# Refining a helical minibinder against lumazine synthase

The starting design is an 82-residue minibinder that lays two helices against a mostly helical surface of its target, 6,7-dimethyl-8-ribityllumazine synthase from Acidobacteriota. All structures and binding effects described here come from computation, not experiment.

Target sequence: MSRPASVSPVPQAPGLRVALVVSTYHDDITERLATGALEALAAAGVSSSDIERLDVPGAYEIPFGARTAATSGRIDAVVCLGCLIKGETPHFDYIASAVSHGIMQASLSQGTPMAFGVLTVNSLEEAEARVPAGPGNKGHEAAVAVVTMAKLAREWQPRGPGQGSEG

Starting binder sequence: SLEAMKAMLQWLQSMLQQSQDLAEKFRKDLAEKQKEYAETGDEEVKEDIEFIQDVLQLVYEVIELLKKYIAEAKEKIKEAEQ

Computed backbone of the complex, before any changes:
């Protein structure tokens, strides 16, 4: 511990209500993504009581899960966590793009920040390299990004991002 | 906050560029698959075509949403700078 006076570079957002939408396909990887995301949220001052988790069968179902969380009325931001490994499906590139754009569509249409923590890699070895302990974990990075975007959206709209469909 | 509005605009513009690039790539892929189907009649290639078309439709919908929010961001920034 060489820098005890340093504070985490993670933006602070106490009171932010966050949903983790976690694919259970490749759960050995996606659980480590979830652990990283939880560590980042804790560092951001987000209480565990303000974090909800929704499991979906695979990455393709993440956009539906994210939209479901966003429309609940009790979530300010969503962290999407999943793992796609090339070669497991003949449509890898298209599925990866459908997931990323499905999440973007849900985020924009609901006015809810959503972070893309879905690995799109060539091998299990590459997936494992993206889920170390600590800030290099891609789930950690996604959680930091969603906190950043939630703060940005709040500064854009003083009462936080609204859902266009609810207004 | 003007600074937050400009950051949001920059983020939206970056996402739009990425989505437009993806749409162009997938349009080219679709054209190649359509040619392959015309030459082979392979039903698996037809399924690939339908899947690419569905993803392209989603990408176009996102592009339109991004354009809408970019226009709104530019309007709010203009109002804030007056």
């Amino acid at each position: 511990m060489s820098r005890p006076a340093s504070v985490s570079p993670v933006p602070q957002a106490p009171g932010l209500r966050v949903a983790l939408v976690v694919s259970t396909y490749h759960d050995d990887i996606t659980e480590r993504l979830a652990t990283g995301a939880l560590e980042a949220l804790a560092a951001a001052g987000v209480s565990s009581s303000d974090i909800e988790r929704l499991d979906v069968p695979g990455a393709y179902e993440i956009p539906f899960g994210a939209r479901t969380a966003a429309t609940s009325g009790r979530i300010d931001a969503v962290v999407c966590l999943g793992c796609l490994i090339k070669g497991e499906t003949p449509h890898f590139d298209y599925i990866a793009s459908a997931v990323s754009h499905g999440i973007m569509q849900a985020s924009l249409s609901q006015g809810t920040p959503m972070a893309f923590g879905v690995l799109t890699v060539n091998s299990l070895e590459e997936a494992e390299a993206r889920v170390p302990a600590g800030p290099g974990n891609k789930g950690h990075e996604a959680a930091v990004a969603v906190v950043t975007m939630a703060k940005l959206a709040r500064e854009w709209q003083p009462r936080g991002p609204g859902q266009g469909s609810e207004g | 906050s003007l600074e937050a509005m400009k950051a949001m605009l920059q983020w939206l513009q970056s996402m739009l560029q990425q989505s437009q690039d993806l749409a162009e790539k997938f349009r080219k892929d679709l054209a190649e698959k359509q040619k392959e189907y015309a030459e082979t009649g392979d039903e698996e290639v037809k399924e690939d075509i339908e899947f690419i078309q569905d993803v392209l439709q989603l990408v176009y919908e996102v592009i339109e949403l991004l354009k809408k929010y970019i226009a709104e961001a530019k309007e709010k920034i203009k109002e804030a700078e007056q």

At one end of the interface, the binder's Phe26, Phe51 and Ile52 gather around target Tyr94, while its Asp29 and Asp48 hydrogen-bond to target Tyr94 and His91, respectively. In the middle, binder Leu58, Val59, Val62, Leu65 and Leu66 line the target helix from Ala98 to Leu108. Beside them, binder Ser19 hydrogen-bonds to target His101, and binder Glu61 to target Gln105. At the other end, binder Met8 and Trp11 rest on target Met149, and binder Met5, Ala73 and Lys76 meet target Trp156.

Each round makes substitutions in the parent sequence, meaning the best design so far, and is judged against it.

Round 1. K76R is expected to help. Near the end of the binder's second helix, lysine simply lies against target Trp156. Arginine keeps that contact and adds hydrogen bonds to the backbone of target Trp156 and Gln157. Its guanidinium group is well suited to the carbonyls exposed where a helix ends, which probably outweighs the nearby positive charge of target Arg159. K76R is carried forward.

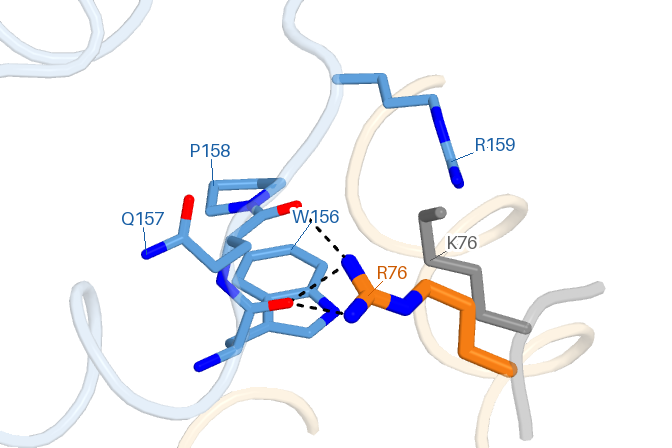
K76R, with the old side chain in gray, the new one in orange, and target Trp156, Gln157, Pro158 and Arg159 in blue. Dashes in these pictures mark polar contacts in a single prediction; a bond that most other predictions lack is treated as absent in the text.

Round 2. With F26H+E72D, predicted binding is improved. On the first helix, His26 preserves phenylalanine's contacts with target Tyr94 and Ser97 and adds a hydrogen bond to Ser97, so a polar ring may suit this partly polar patch. Binder position 72 only grazes the target before and after. Elsewhere, binder Lys25 gains a salt bridge to target Asp93, while binder Asp48 and Val55 lose some packing. His26 looks the likelier contributor, but this round cannot separate the pair. Both enter the parent sequence.

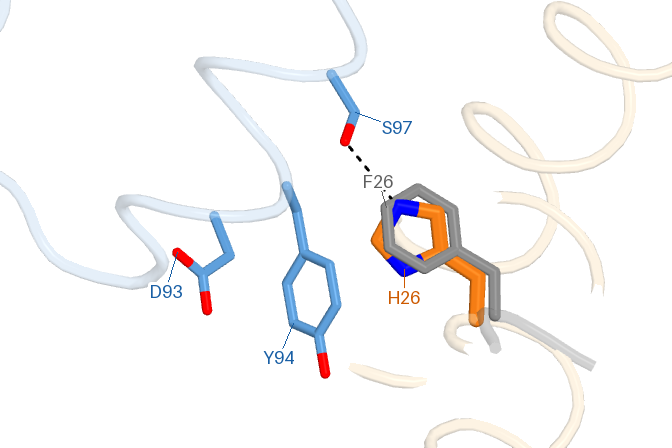
F26H beside target Asp93, Tyr94 and Ser97.

Round 3. L58Y+V62R+R76K is expected to be a much weaker binder. In the parent sequence, Leu58 and Val62 sit against the target helix around His101 and Gln105; the variant cannot be placed reliably, so its contacts are unknown. A bulky ring and a long, charged chain plausibly crowd this central region, and R76K also undoes the first round's substitution. None is kept.

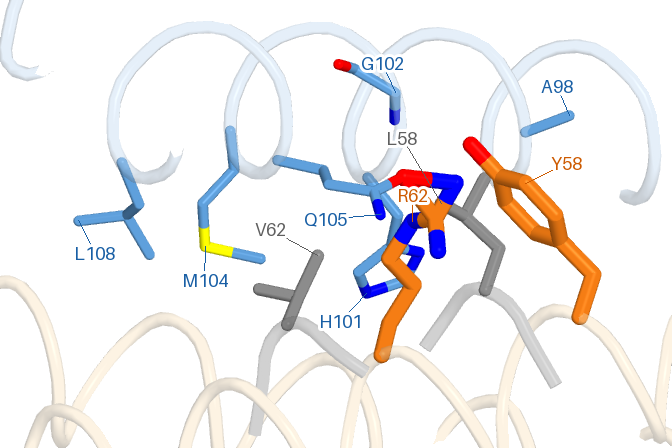
L58Y+V62R with target Ala98, His101, Gly102, Met104, Gln105 and Leu108.

Round 4. S19R+D29M+V62Q is predicted to be strongly deleterious. No dependable bound structure emerges, so only the old contacts offer clues. Methionine cannot reproduce the hydrogen bond from binder Asp29 to target Tyr94, arginine is far longer than the serine facing target His101, and glutamine puts a polar amide where binder Val62 provided nonpolar packing. Any of these could contribute, and the parent sequence stands.

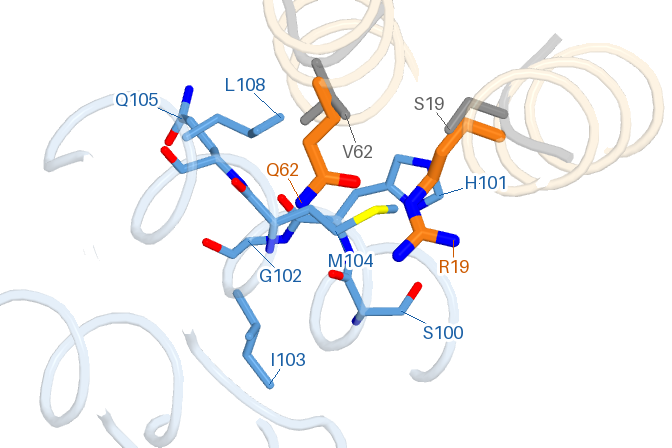
S19R+V62Q laid onto the earlier design's pose, near target His101, Met104, Gln105 and Leu108.

Round 5. S19I+R76W is expected to hurt considerably. The binder's position on the target becomes uncertain. Isoleucine lacks the hydroxyl that binder Ser19 offers to target His101, and tryptophan is unlikely to match arginine's bond to the backbone of target Trp156. Lost hydrogen bonds or added bulk may be responsible, and both substitutions are dropped.

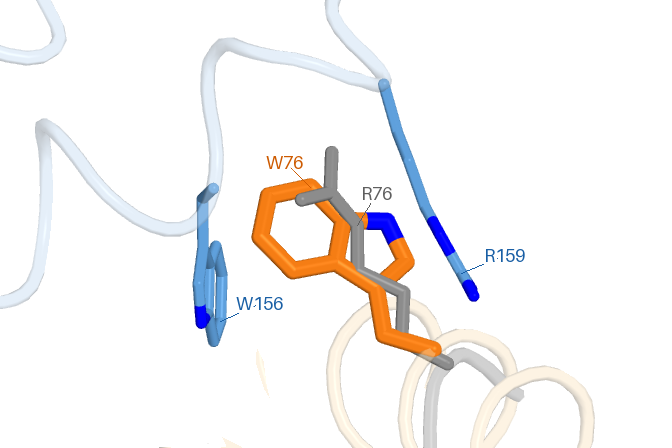
R76W laid onto the earlier design's pose, beside target Trp156 and Arg159.

Round 6. With L66Y alone, predicted binding is sharply reduced. Leucine on the second helix touches target Leu108, whereas tyrosine reaches both Leu108 and Met104. Binder Leu65 and Tyr69 also gain contacts with the target loop around Pro161. These additions do not explain the loss, although the large ring may be hard to accommodate between the helices. More contact need not mean a better design, and Leu66 stays.

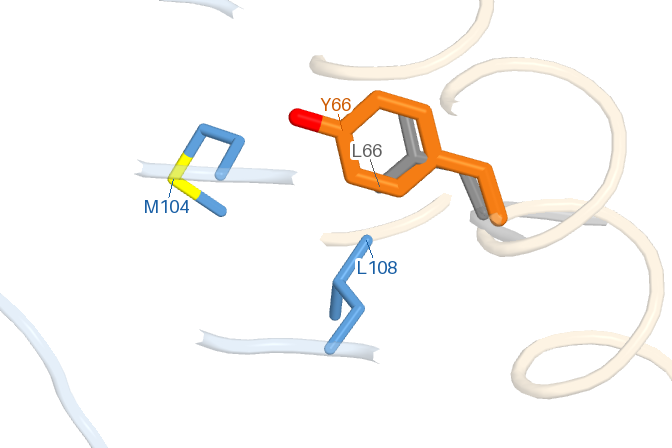
L66Y next to target Met104 and Leu108.

Round 7. I52F is predicted to be neutral. Isoleucine on the second helix rests against target Tyr94. Phenylalanine does the same and extends to target His91, against which binder Asp48 now also packs. This end of the interface seems to have room for a ring without rewarding it, so the parent sequence keeps Ile52.

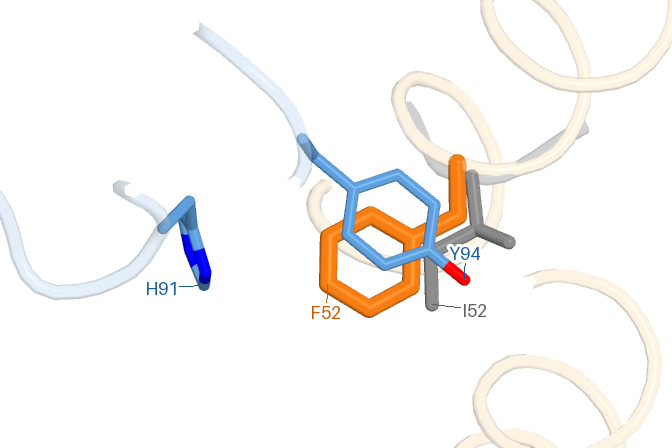
I52F with target His91 and Tyr94.

Round 8. D48T+L58A+E79M is expected to be a far weaker binder. Thr48 retains the hydrogen bond to target His91, and binder position 79 has no lasting contact in either form. Ala58, however, gives up all of leucine's packing against target Ala98, His101, Gly102 and Gln105. Binder Leu65 also loses Gln105, though binder Met15 gains target Met104. L58A is the main suspect, since the target's small alanine and glycine probably leave a hollow that leucine fills. The variant is discarded.

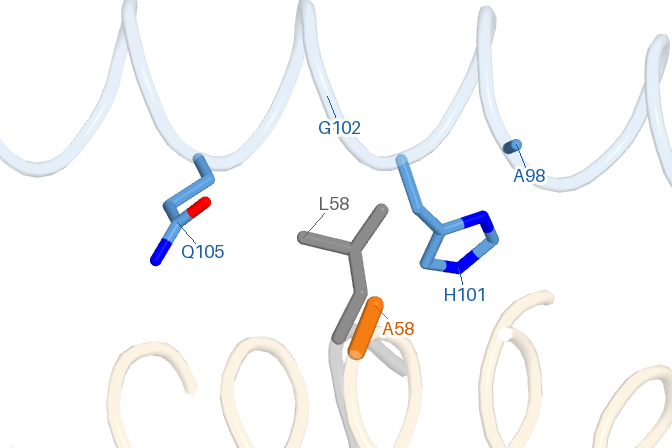
L58A opposite target Ala98, His101, Gly102 and Gln105.

Round 9. For A4W+S19Q, predicted binding is greatly reduced. Both substitutions enlarge small residues on the first helix: Ala4 lightly brushes target Leu152 and Glu155, and Ser19 bonds to target His101. The variant has no trustworthy placement to inspect. Glutamine can still form hydrogen bonds, so its length may be the difficulty, but the tryptophan could equally be at fault. Neither is retained.

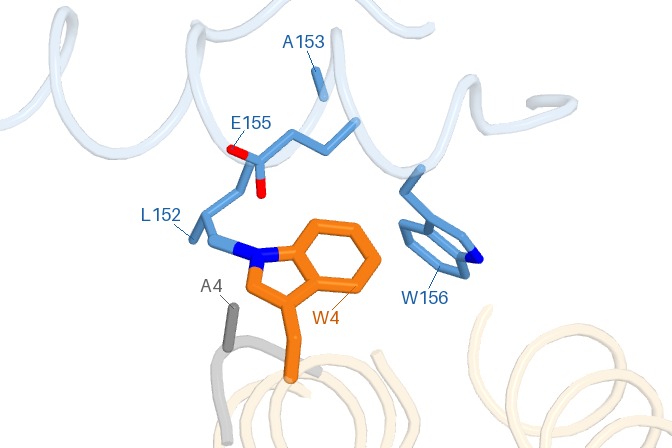
A4W near target Leu152, Ala153, Glu155 and Trp156.

Round 10. L58P+R76K is expected to hurt severely. The prediction settles on no clear binding arrangement. Proline lacks the backbone NH needed within a helix, so it probably distorts the second helix while removing leucine's packing around target Gly102. Returning to lysine likely also forfeits the bond to the backbone of target Trp156. The parent sequence remains as it was.

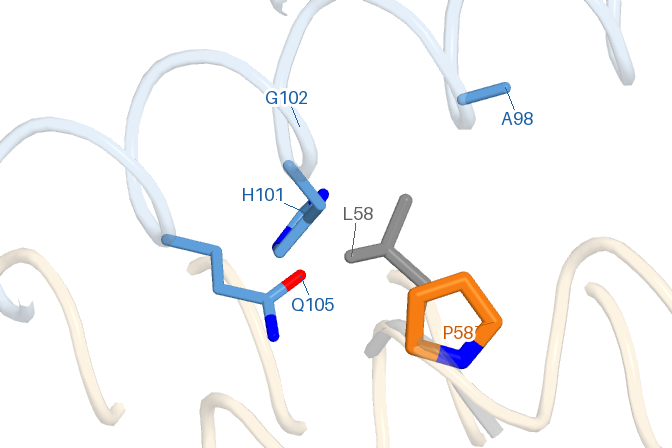
L58P with target Ala98, His101, Gly102 and Gln105.

Round 11. S1N+D29E+V55T is predicted to be deleterious. At the binder's N-terminus, Asn1 loses serine's hydrogen bond to target Glu155. Glu29, one methylene longer than aspartate, loses the bond to target Tyr94, and the salt bridge from binder Lys25 to target Asp93 disappears. Thr55 engages more than valine did, bonding to the backbone of target Tyr94 and touching Ser97, but apparently this does not offset the losses. The set is not adopted.

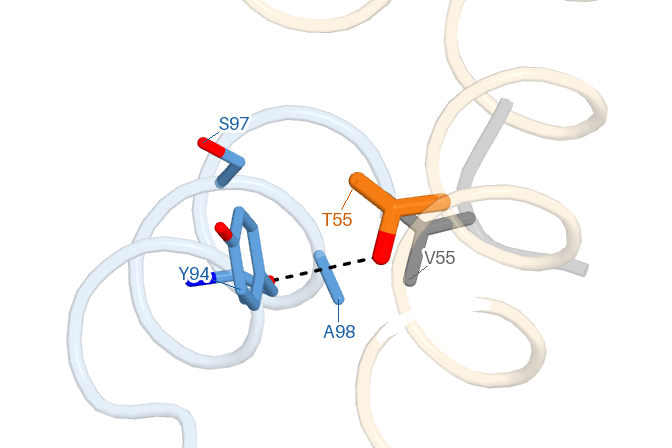
V55T beside target Tyr94, Ser97 and Ala98.

Round 12. S1L+S19A+D48E is expected to be a much weaker binder. Each substitution removes a hydrogen bond, to target Glu155, His101 and His91, respectively, and binder Lys25 again loses its salt bridge. Glu48 still lies against His91, and binder Met15 and Leu22 gain packing. Since alanine is small, the result hints that the hydroxyl of Ser19 matters as well as its size, though the accompanying changes prevent a firm conclusion. All three are dropped.

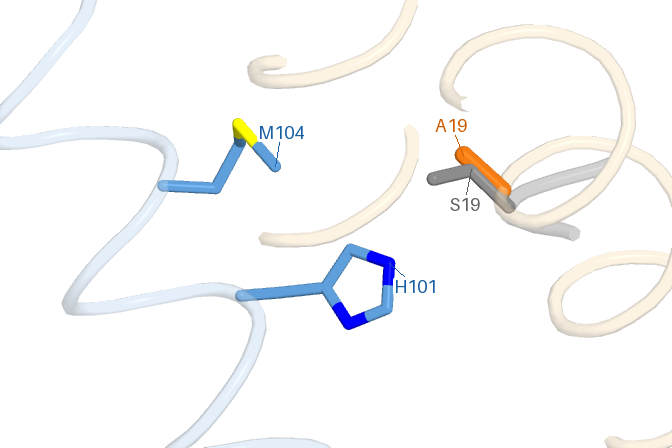
S19A near target His101 and Met104.

Round 13. With V59Q+L65R+R76H, predicted binding is heavily reduced. The complex is too uncertain to yield contacts. Binder Val59 had rested on target His101, and Leu65 on target Gln105 and Leu108, so polar and charged replacements plausibly spoil the second helix's nonpolar face. Histidine may also be too short to reach the backbone of target Trp156. The parent sequence is retained.

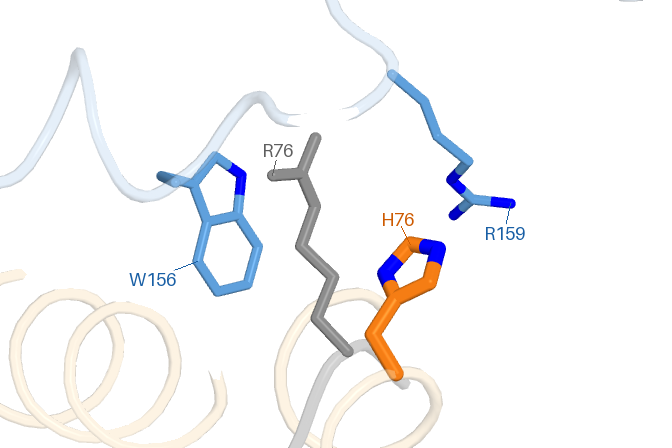
R76H with target Trp156 and Arg159.

Round 14. A7I+M15K+K68E is predicted to be beneficial. Ala7 on the first helix made no persistent contact, but isoleucine reaches target Leu152, extending the hydrophobic patch. Lys15 only skims target Met104, as methionine did, and Glu68 brushes target Pro161 where lysine stayed clear. Binder Ser1 gains a backbone-to-backbone hydrogen bond with target Glu155, while Ser19 loses packing against target His101 but keeps its bond. Ile7 offers the most visible explanation, though the altered charges may also matter. All three are carried forward.

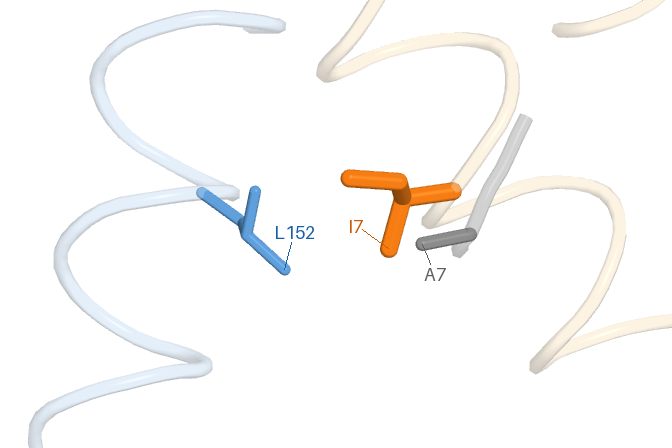
A7I next to target Leu152.

Round 15. D72E leaves predicted binding essentially unchanged. Aspartate makes only glancing contact with target Trp156 and Arg159, while the restored glutamate lies against Trp156. The indifference to this reversal suggests that His26 supplied the gain in round 2. Asp72 stays in the parent sequence.

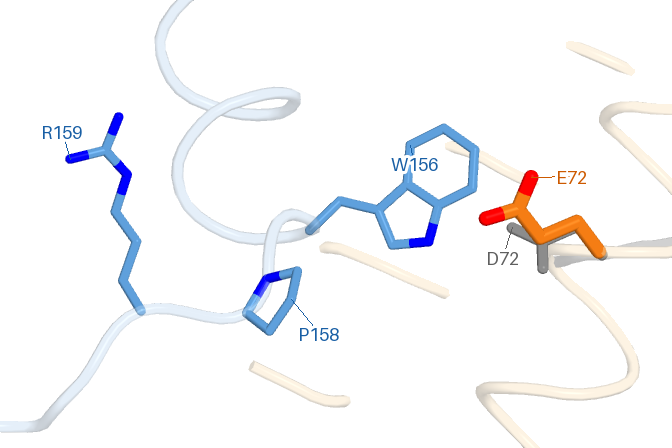
D72E beside target Trp156, Pro158 and Arg159.

Round 16. I7L is predicted to be neutral. Both isomers contact target Leu152, which suggests that this site accepts a medium-sized hydrophobic side chain however it branches. Ile7 is kept.

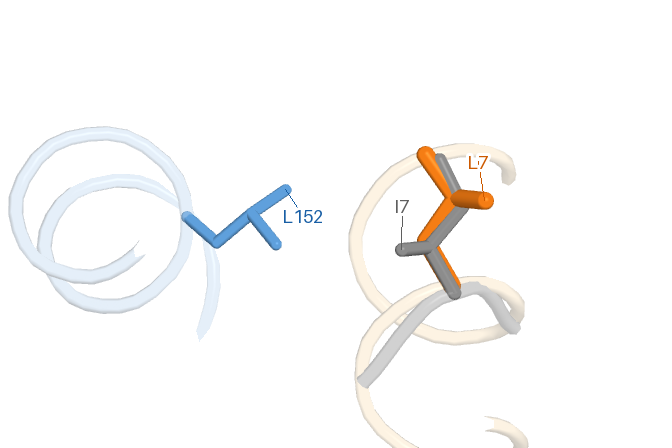
I7L with target Leu152.

Round 17. L22V+L66Q+E68N is expected neither to help nor to hurt appreciably. Val22 sits against target His101, which leucine only grazed. Gln66 loosens leucine's contacts with target Met104 and Leu108, and Asn68 loses the faint touch on target Pro161. Effects may cancel here, but taken with round 6, binder position 66 seems to tolerate polarity better than aromatic bulk. The parent sequence does not change.

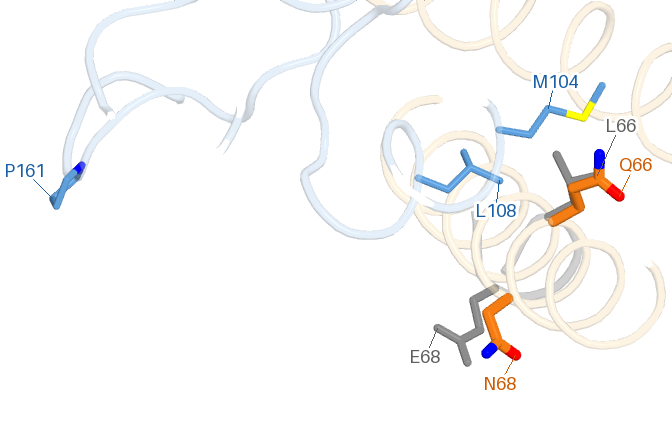
L66Q+E68N near target Met104, Leu108 and Pro161.

Round 18. With D48S, predicted binding is about unchanged. Serine gives up aspartate's hydrogen bond and scarcely reaches target His91, and binder Met8 loses contact with target Ala153. The bond to this target loop appears dispensable, which points toward the other substitutions as the causes of the losses in rounds 8 and 12. Asp48 remains.

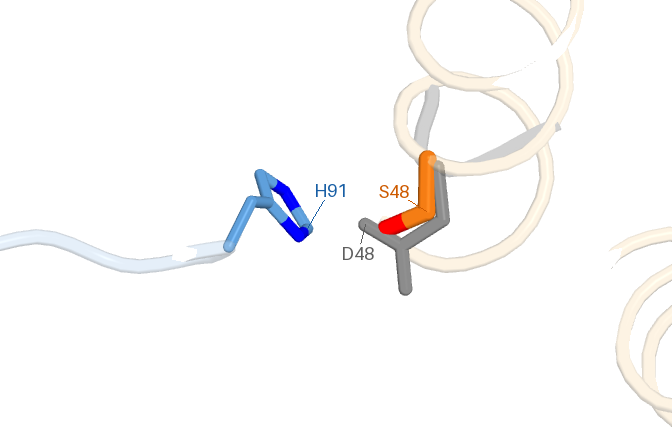
D48S next to target His91.

The best design overall is the one from round 14, which differs from the start by A7I+M15K+F26H+K68E+E72D+K76R. It is expected to be a much stronger binder than the starting design, and its interface is predicted with confidence.

Final binder sequence: SLEAMKIMLQWLQSKLQQSQDLAEKHRKDLAEKQKEYAETGDEEVKEDIEFIQDVLQLVYEVIELLKEYIADAKERIKEAEQ

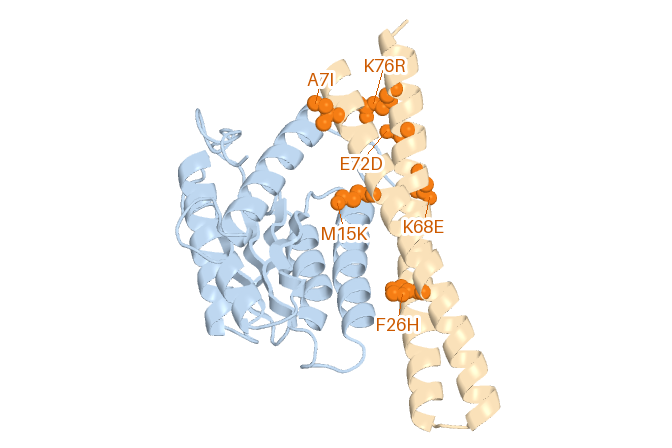
The whole final complex, with the target in pale blue, the binder in pale orange and the side chains that differ from the start as orange spheres.

The predictions favor a binder with a closely fitted aliphatic center. Leu58 covers target Ala98 and Gly102, and Val59, Val62 and Leu65 continue along target His101 to Leu108. At one end, binder Phe51, Ile52 and Val55 surround target Tyr94. At the other, binder Met5, Met8, Trp11, Leu12, Tyr69 and Ala73 cover the patch formed by target Met149, Leu152 and Trp156, with isoleucine or leucine at position 7 extending that cover.

Around this packing, the predictions favor polar groups of suitable reach. The clearest case is arginine at binder position 76, bonding to the backbone of target Trp156 and Gln157, followed by histidine at 26 for target Ser97. Binder Ser19 and Asp29 appear worth keeping for target His101 and Tyr94, although neither is tested alone. Binder positions 48, 52 and 72 are more forgiving.

The changes to avoid are tyrosine at binder position 66 and, on the less direct evidence of combined substitutions, replacing Ser19, putting a tiny, aromatic or helix-breaking residue at 58, and introducing long polar or charged side chains at 59, 62 and 65.